# Mutating a nanobody against an AraC family regulator

The target is an AraC family transcriptional regulator from Sphingobacteriaceae, possibly a single domain of it.

Target sequence: MLKAAKILEEQMTQKFPGVNALATSVQVSPSKLKRDFKKEHGLTPLEYFRTRQIIYITGMLNGRQKTIKELAMMLGFKKISAFSVWYRKISGTDII

Starting nanobody, numbered sequentially rather than by an antibody scheme: QVQLVESGGGMVQPGGSLRLSCAASGFTFSKAGMSWVRRAPGKGPEWVSTINYDGGSTSYADSVKGRFTISRDNAKNTLYLQMNSLKPEDTALYYCTAFRPGESSEPGAIEVYWGQGTQVTVSS

Here is the predicted structure of the unmutated complex.
């Protein structure tokens, strides 16, 4: 499971790779990955991935390293509004 | 109300050591994952290390692997970072973060909390 967490950390600015692809990369079944990852980390693979994304987004905005538009585009959103709605859903916090 | 208070930063010469602490309150510490994140002058946030809720799993950025050790004491609600063999490149504001599953029904929803940071300066 350490390799799976490493992959998620390295890809946090990209799309979530999906449980099936992640399971293949670490040579286990998707069911075993989900169960063992949750047991070891206390989070699902997706929750773990979102943690890294929120840390990155918040840090870049607070440090004024990137604009909301730049972050939306980098994460694959076509509209800032879609990014803002998504961010609120995953974090419970509005992005200004 | 969640509070994360970092301490233990300071000035140190290259090759030196520091131990950072993060005192946590306002949430069930033993059910939260914890990370250290640093911000160097003029740069974006850099993830340093993560430890799971019971300390059974740790991970490190390649730049600190073998030099830094993350640990936690759930009885004292405290997170630690032992930093050895410090380099000028380690100069940064170091933040404690806590994360746990969010209450939203959205898949992957996660709540993340940040401390104020403690400054580490590695200079001759």
């Amino acid at each position: 499971m350490l390799k799976a967490a490493k992959i998620l950390e390295e890809q946090m600015t990209q799309k979530f790779p999906g449980v099936n692809a992640l399971a293949t990369s670490v040579q286990v079944s998707p069911s075993k990955l989900k169960r063992d990852f949750k047991k070891e980390h206390g989070l699902t693979p997706l929750e773990y991935f979102r943690t890294r994304q929120i840390i990155y987004i918040t840090g870049m905005l607070n440090g004024r390293q990137k604009t909301i538009k730049e972050l939306a585009m980098m994460l694959g959103f076509k509209k800032i509004s879609a990014f803002s709605v998504w961010y609120r859903k995953i974090s419970g916090t509005d992005i200004i | 109300q969640v509070q994360l208070v970092e301490s233990g930063g300071g000035m140190v010469q290259p090759g030196g050591s520091l131990r950072l602490s993060c005192a946590a309150s306002g949430f069930t510490f033993s059910k939260a994952g914890m990370s250290w994140v640093r911000r160097a002058p003029g740069k974006g946030p850099e993830w340093v290390s993560t430890i799971n809720y019971d300390g059974g799993s740790t991970s490190y950025a390649d730049s600190v692997k073998g030099r830094f050790t993350i640990s936690r004491d759930n009885a004292k609600n405290t997170l630690y970072l032992q930093m050895n063999s410090l380099k000028p490149e380690d100069t940064a504001l170091y933040y404690c973060t806590a994360f746990r599953p969010g209450e939203s029904s959205e898949p992957g929803a996660i709540e993340v909390y940040w401390g104020q940071g403690t400054q580490v300066t590695v200079s001759s």

Every structure and effect described here comes from a computer's prediction of the interface, not from a measurement.

## Design 1: N52H

In the binder's CDR2, N52 hydrogen bonds to the backbone of target E40 and rests against H41. Would you expect N52H to destabilise the complex?

Yes, the complex is predicted to be less stable, so the starting design remains the running best. The variant cannot be placed reliably on the target. A histidine ring may be too bulky for the space asparagine occupies.

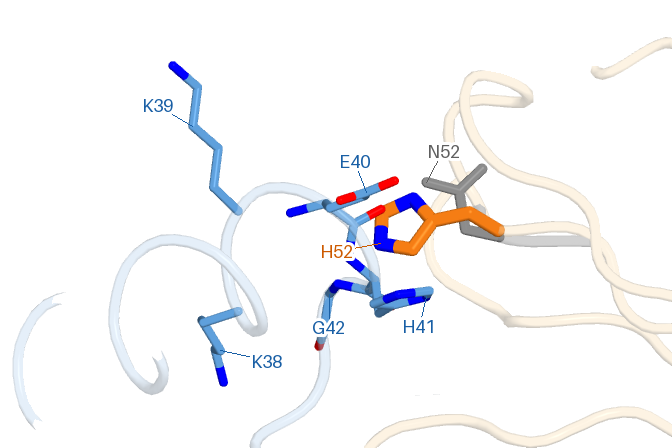
N52H overlaid on the earlier pose near target E40, H41 and G42, with the old side chain gray, the new one orange and target residues blue. In every panel, a dashed line is a polar contact in that particular model; the text follows the consensus of the predictions, so the two can differ.

## Design 2: S57K/E106G

Binder S57, in CDR2, lies against target E40 and hydrogen bonds to it, while E106, in CDR3, leans on target K89. Would switching to S57K/E106G improve our hit?

No, the prediction is a large setback, with no dependable binding geometry. Lysine could in principle pair with E40, but may be too long here, and glycine gives up the side chain beside K89. Either could be responsible.

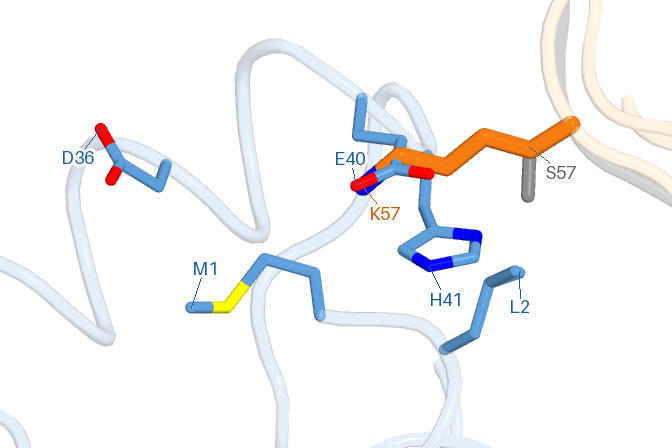
S57K overlaid on the earlier pose, near target D36, E40 and H41.

## Design 3: S57H/I110E

Binder S57 contacts target E40. In CDR3, I110 nestles among target L43, R50, T51 and I54, and its backbone bonds to that of I90. True or false: S57H/I110E would outperform the running best.

False, it is predicted to bind far worse, and no clear pose emerges. Putting a charge into a largely nonpolar patch is probably costly, though the larger residue at 57 may share the blame.

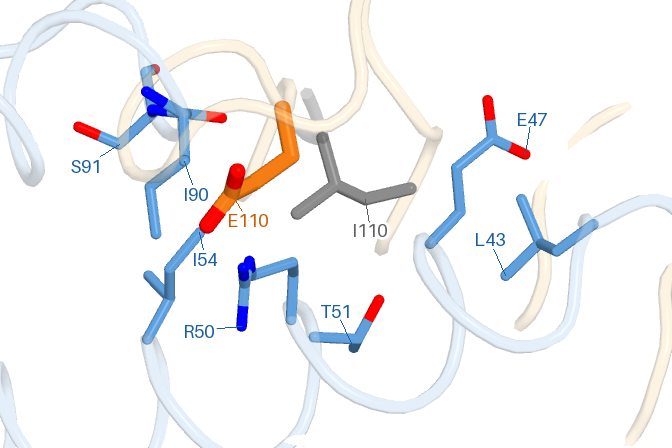
I110E overlaid on the earlier pose, among target L43, R50, T51, I54 and I90.

## Design 4: T50N/S104K

Binder T50, in CDR2, hydrogen bonds to target R52, and S104, in CDR3, to the backbone of target K89. Would you expect T50N/S104K to destabilise the complex?

No, predicted stability stays about the same, and the running best is kept. N50 only grazes target Y48 and R52, and K104 finds no lasting partner. Binder N52 and Y53 also lose their hold on target E40, H41 and G42. The contacts don't explain why these losses cost so little.

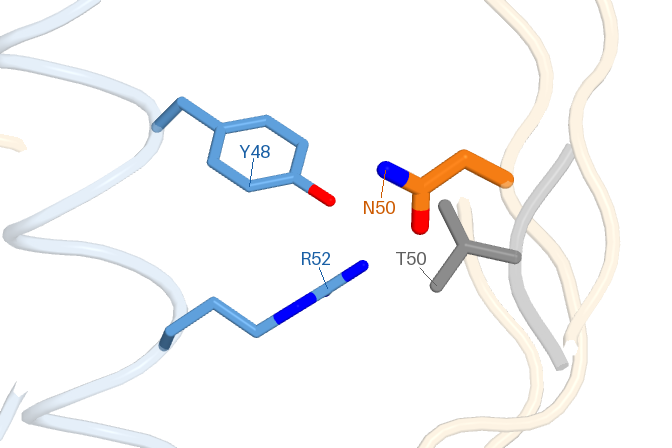
T50N beside target Y48 and R52.

## Design 5: T50Y/N52E

Binder T50 and N52 hydrogen bond to target R52 and the E40 backbone, respectively. Would swapping in T50Y/N52E improve our hit?

No, it is a major predicted setback, leaving the binder's position uncertain. Tyrosine may crowd the interface, and glutamate may be repelled by target E40, but the two effects cannot be separated.

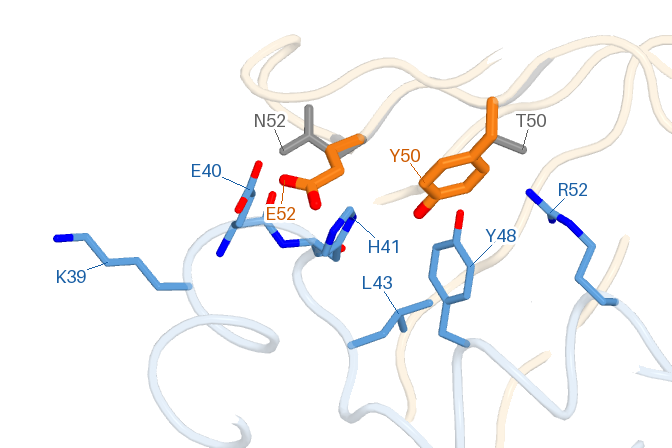
T50Y/N52E overlaid on the earlier pose, near target E40, H41, Y48 and R52.

## Design 6: P107A

P107, in the binder's CDR3, only brushes target L46. True or false: P107A would outperform the running best.

False, it is predicted to underperform, with no well-defined pose. Since so little direct contact is at stake, proline's likely contribution is to restrict the backbone and hold the loop in shape.

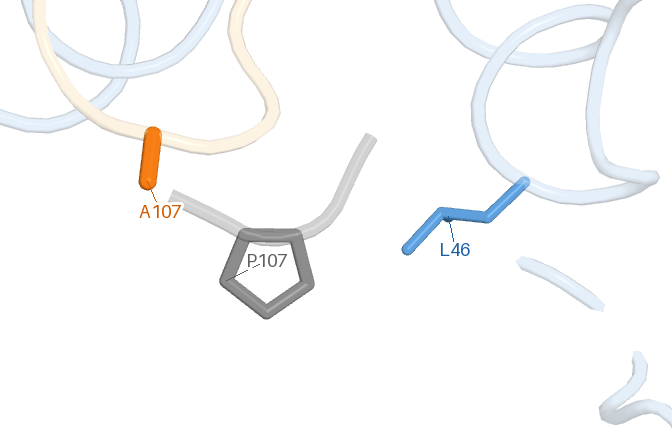
P107A overlaid on the earlier pose, beside target L46.

## Design 7: S59W/A109N

Binder S59, in CDR2, makes glancing contact with target E9, Y48 and R52, while A109, in CDR3, sits against target I90. Would you expect S59W/A109N to destabilise the complex?

Yes, the predicted loss of stability is large, and the docking becomes unreliable. Tryptophan may not fit where serine does, and polar asparagine may be a poor neighbour for the hydrophobic I90.

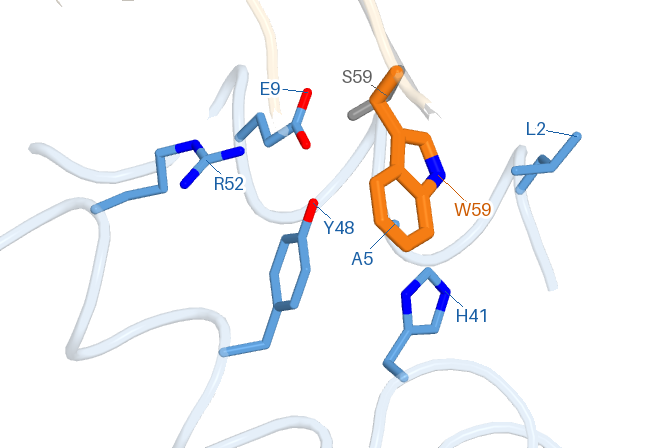
S59W overlaid on the earlier pose, near target E9, Y48 and R52.

## Design 8: S35W/G108A

Binder S35, in CDR1, just reaches target R52, and G108, in CDR3, skims target L46, E47, R50 and I90. Would moving to S35W/G108A improve our hit?

No, it is a computed setback, without a trustworthy pose. Both mutations add bulk where room may be limited, and losing glycine could also hinder the loop's turn.

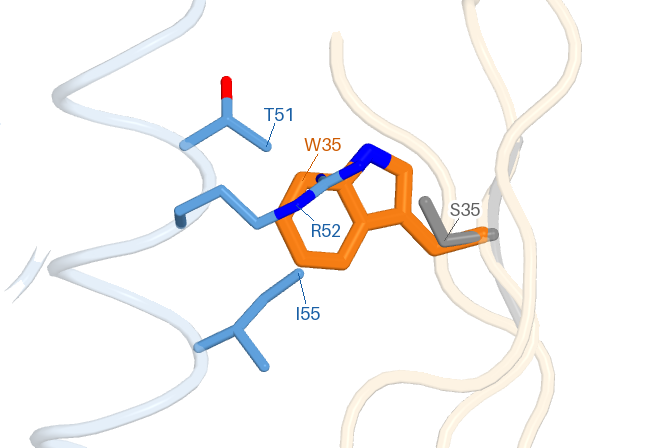
S35W overlaid on the earlier pose, near target T51, R52 and I55.

## Design 9: E111R

E111, in the binder's CDR3, has only a faint contact with target S91. True or false: E111R would outperform the running best.

True, it is predicted to bind better and becomes the running best. R111 lightly touches target S91, G92 and T93, while binder Y53 slips off target G42. Those target residues are uncharged, so arginine's reach may be what helps, although such light contacts are an incomplete explanation.

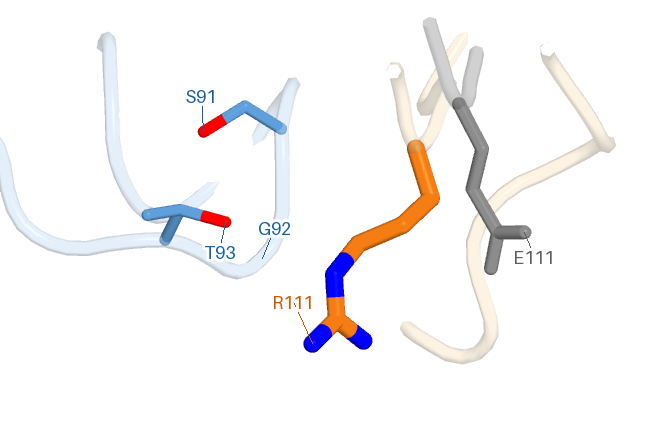
E111R beside target S91, G92 and T93.

## Design 10: P107V/R111N

Binder P107 grazes target L46, and the newly adopted R111 brushes target S91, G92 and T93. Would you expect P107V/R111N to destabilise the complex?

Yes, the modelled complex is less stable and its arrangement uncertain. Valine lacks proline's backbone constraint, and asparagine lacks arginine's length and charge, so either might account for the drop.

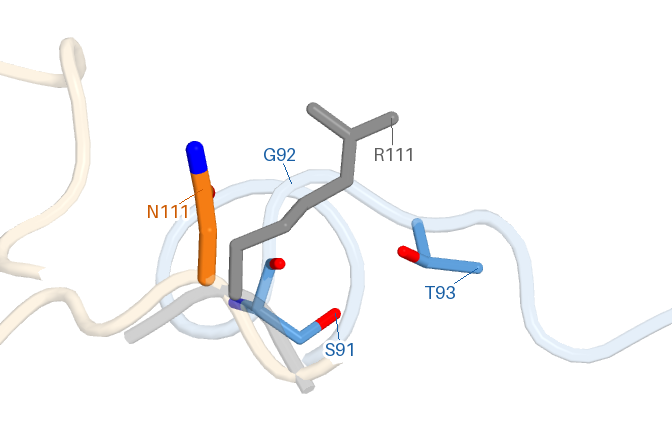
R111N beside target S91, G92 and T93.

## Design 11: E106D/R111H

Binder E106 rests on target K89, and R111 skirts the target from S91 to T93. Would trading the running best for E106D/R111H improve our hit?

No, the prediction is a severe setback, with no convincing placement. Aspartate keeps the charge at 106, but both mutations shorten a side chain. Reach may matter at one position or both.

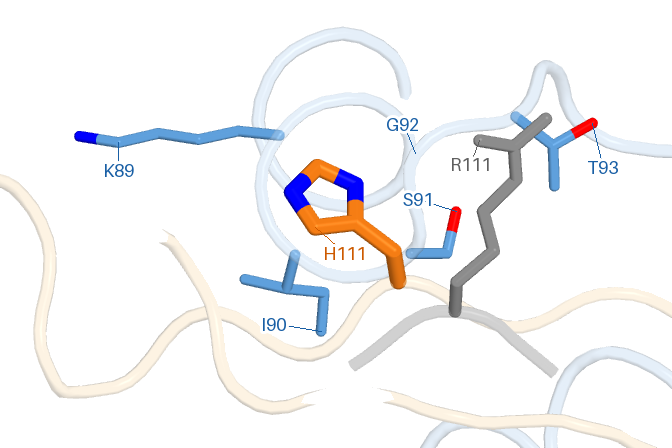
R111H beside the target stretch from K89 to T93.

## Design 12: P107N/A109V

Binder P107 is in slight contact with target L46, and A109 lies against target I90. True or false: P107N/A109V would outperform the running best.

False, it is expected to underperform. V109 meets target I90 and S91, and binder R39 gains target G63, but N107 has no consistent contact. Binder S104 and E106 both let go of target K89, and binder G44 loses a backbone hydrogen bond to target Q65. Losing proline or adding bulk may shift CDR3 enough to outweigh the gains.

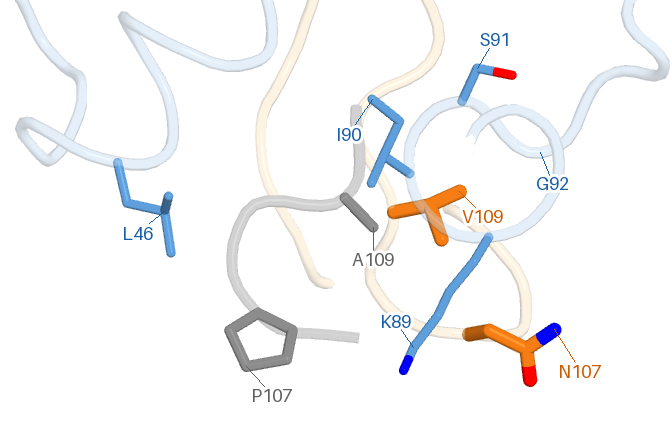
P107N/A109V near target L46, K89, I90 and S91.

## Design 13: A32V

A32, in the binder's CDR1, makes no sustained contact with the target. Would you expect A32V to destabilise the complex?

No, computed stability is about unchanged, and the mutation is not carried forward. V32 doesn't engage the target either, which probably explains the tie. The bond from binder G44 to target Q65 disappears without evident cost.

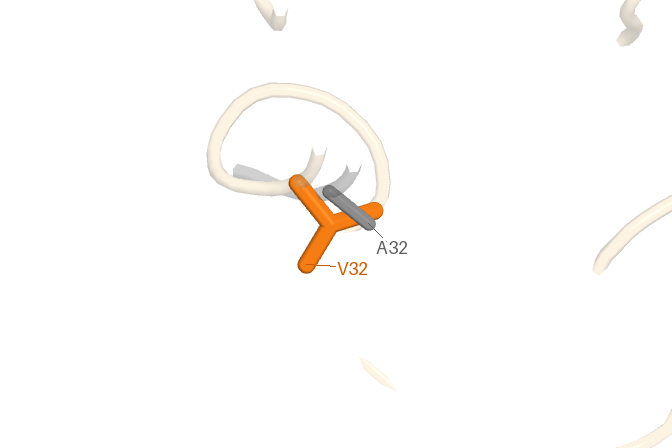
A32V, with no target residue close enough to draw.

## Design 14: N52S/G102L

In the running best, binder N52 now only brushes target H41 and G42, and G102, in CDR3, has no regular partner. Would adopting N52S/G102L improve our hit?

Yes, it is a predicted improvement, and both mutations join E111R in the running best. L102 settles against target S91, while S52 lightly touches target E40 and H41. Hydrogen bonds are lost from binder K43 and G44 to target Q65, and from binder S104 to target K89. Leucine's added packing is a plausible cause of the gain, but the smaller residue at 52 could also help.

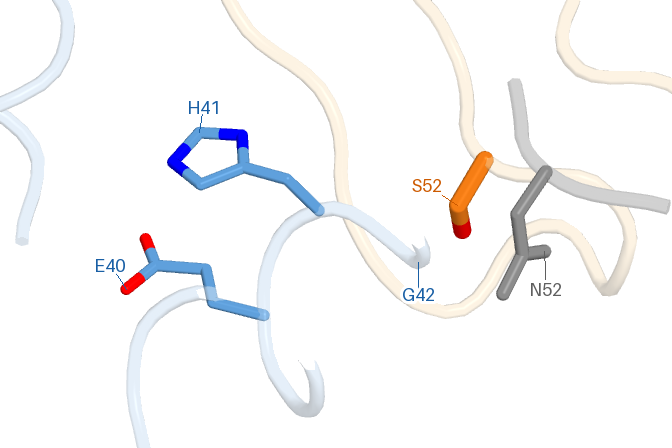
N52S beside target E40, H41 and G42.

## Design 15: R111E

Binder R111 now lies against target T93. True or false: restoring the original glutamate with R111E would outperform the running best.

False, it is predicted to fall far behind, with no settled pose. Single mutations in both directions now favour arginine over glutamate. Its longer side chain may suit T93 better, and charge may contribute, although no salt bridge appears.

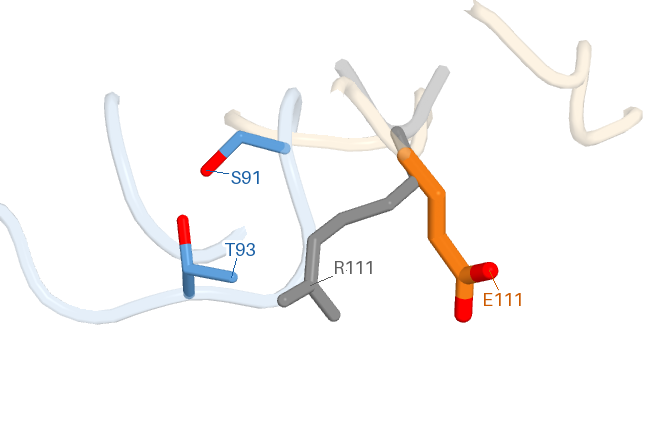
R111E overlaid on the earlier pose, near target S91 and T93.

## Design 16: S57M

Binder S57 sits against target E40 and hydrogen bonds to its backbone. Would you expect S57M to destabilise the complex?

Yes, the complex is predicted to be much less stable. The binder docks differently, with M57 against target M12, R52, I55 and Y56. Methionine has no hydroxyl and, like the lysine and histidine tried here in pairs, is much larger than serine. The original site probably suits a small hydrogen bond donor.

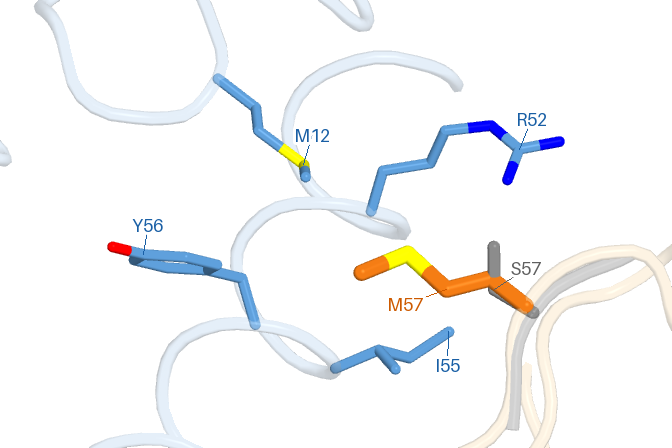
S57M near target M12, R52, I55 and Y56, with the old binder overlaid on the new pose.

## Design 17: P101R/E103K

In the binder's CDR3, P101 rests on target L43 and E47, while E103 makes no persistent contact. Would swapping the running best for P101R/E103K improve our hit?

Yes, the prediction improves, making this the running best. R101 lies along target E47, forms a salt bridge with it and hydrogen bonds to the backbone of target G42, though it also nears the like-charged target K38. K103 has no stable partner. Binder K43 and G44 regain their bonds to target Q65, while binder I110 loses contact with target R50 and T51. The salt bridge is a likely reason for the gain, but neither mutation is tested alone.

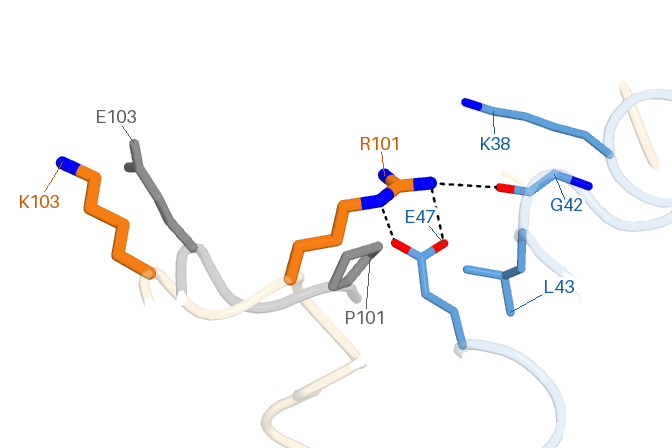
P101R/E103K near target K38, G42, L43 and E47.

## The final design: N52S/P101R/G102L/E103K/E111R

Design 17 is the overall best. It is predicted to bind far better than the start, with moderate confidence in the modelled interface.

Final sequence: QVQLVESGGGMVQPGGSLRLSCAASGFTFSKAGMSWVRRAPGKGPEWVSTISYDGGSTSYADSVKGRFTISRDNAKNTLYLQMNSLKPEDTALYYCTAFRRLKSSEPGAIRVYWGQGTQVTVSS

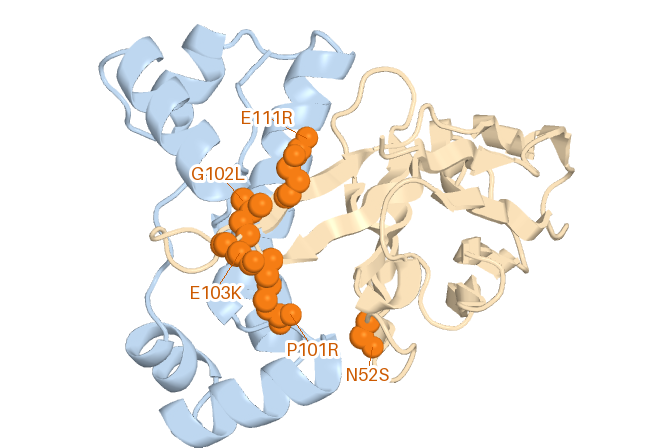
The whole final complex, with the target pale blue, the binder pale orange and the side chains that differ from the start as orange spheres.

## What this target wants from a binder

The predictions favour an interface shared between framework and CDR3. Hydrophobic framework residues V37, P45 and W114 cover the target helix from I55 to M60, and binder W47 lies on target R52. Binder R39 bonds to the backbone of target G59, and binder D62 pairs with target K6. In CDR3, F99 covers target L43 and T51, and V112 meets target I54. None of these binder positions is mutated, so their importance is inferred from contacts alone.

Among the tested positions, single mutations support arginine at 111, beside target T93, proline at 107, probably for loop shape, and serine at 57, which ends up bonded to the backbone of target K39. Paired mutations suggest arginine at 101 for target E47, leucine at 102 for target S91 and a small polar residue at 52. More tentatively, they favour keeping binder E106, A109 and I110 around target K89 and I90.

The predictions argue against larger side chains at binder 52 and 57, glutamate at 111 and the loss of P107. Big aromatics at 35, 50 or 59 and an acid at 110 also look unfavourable, though each is seen only alongside another mutation.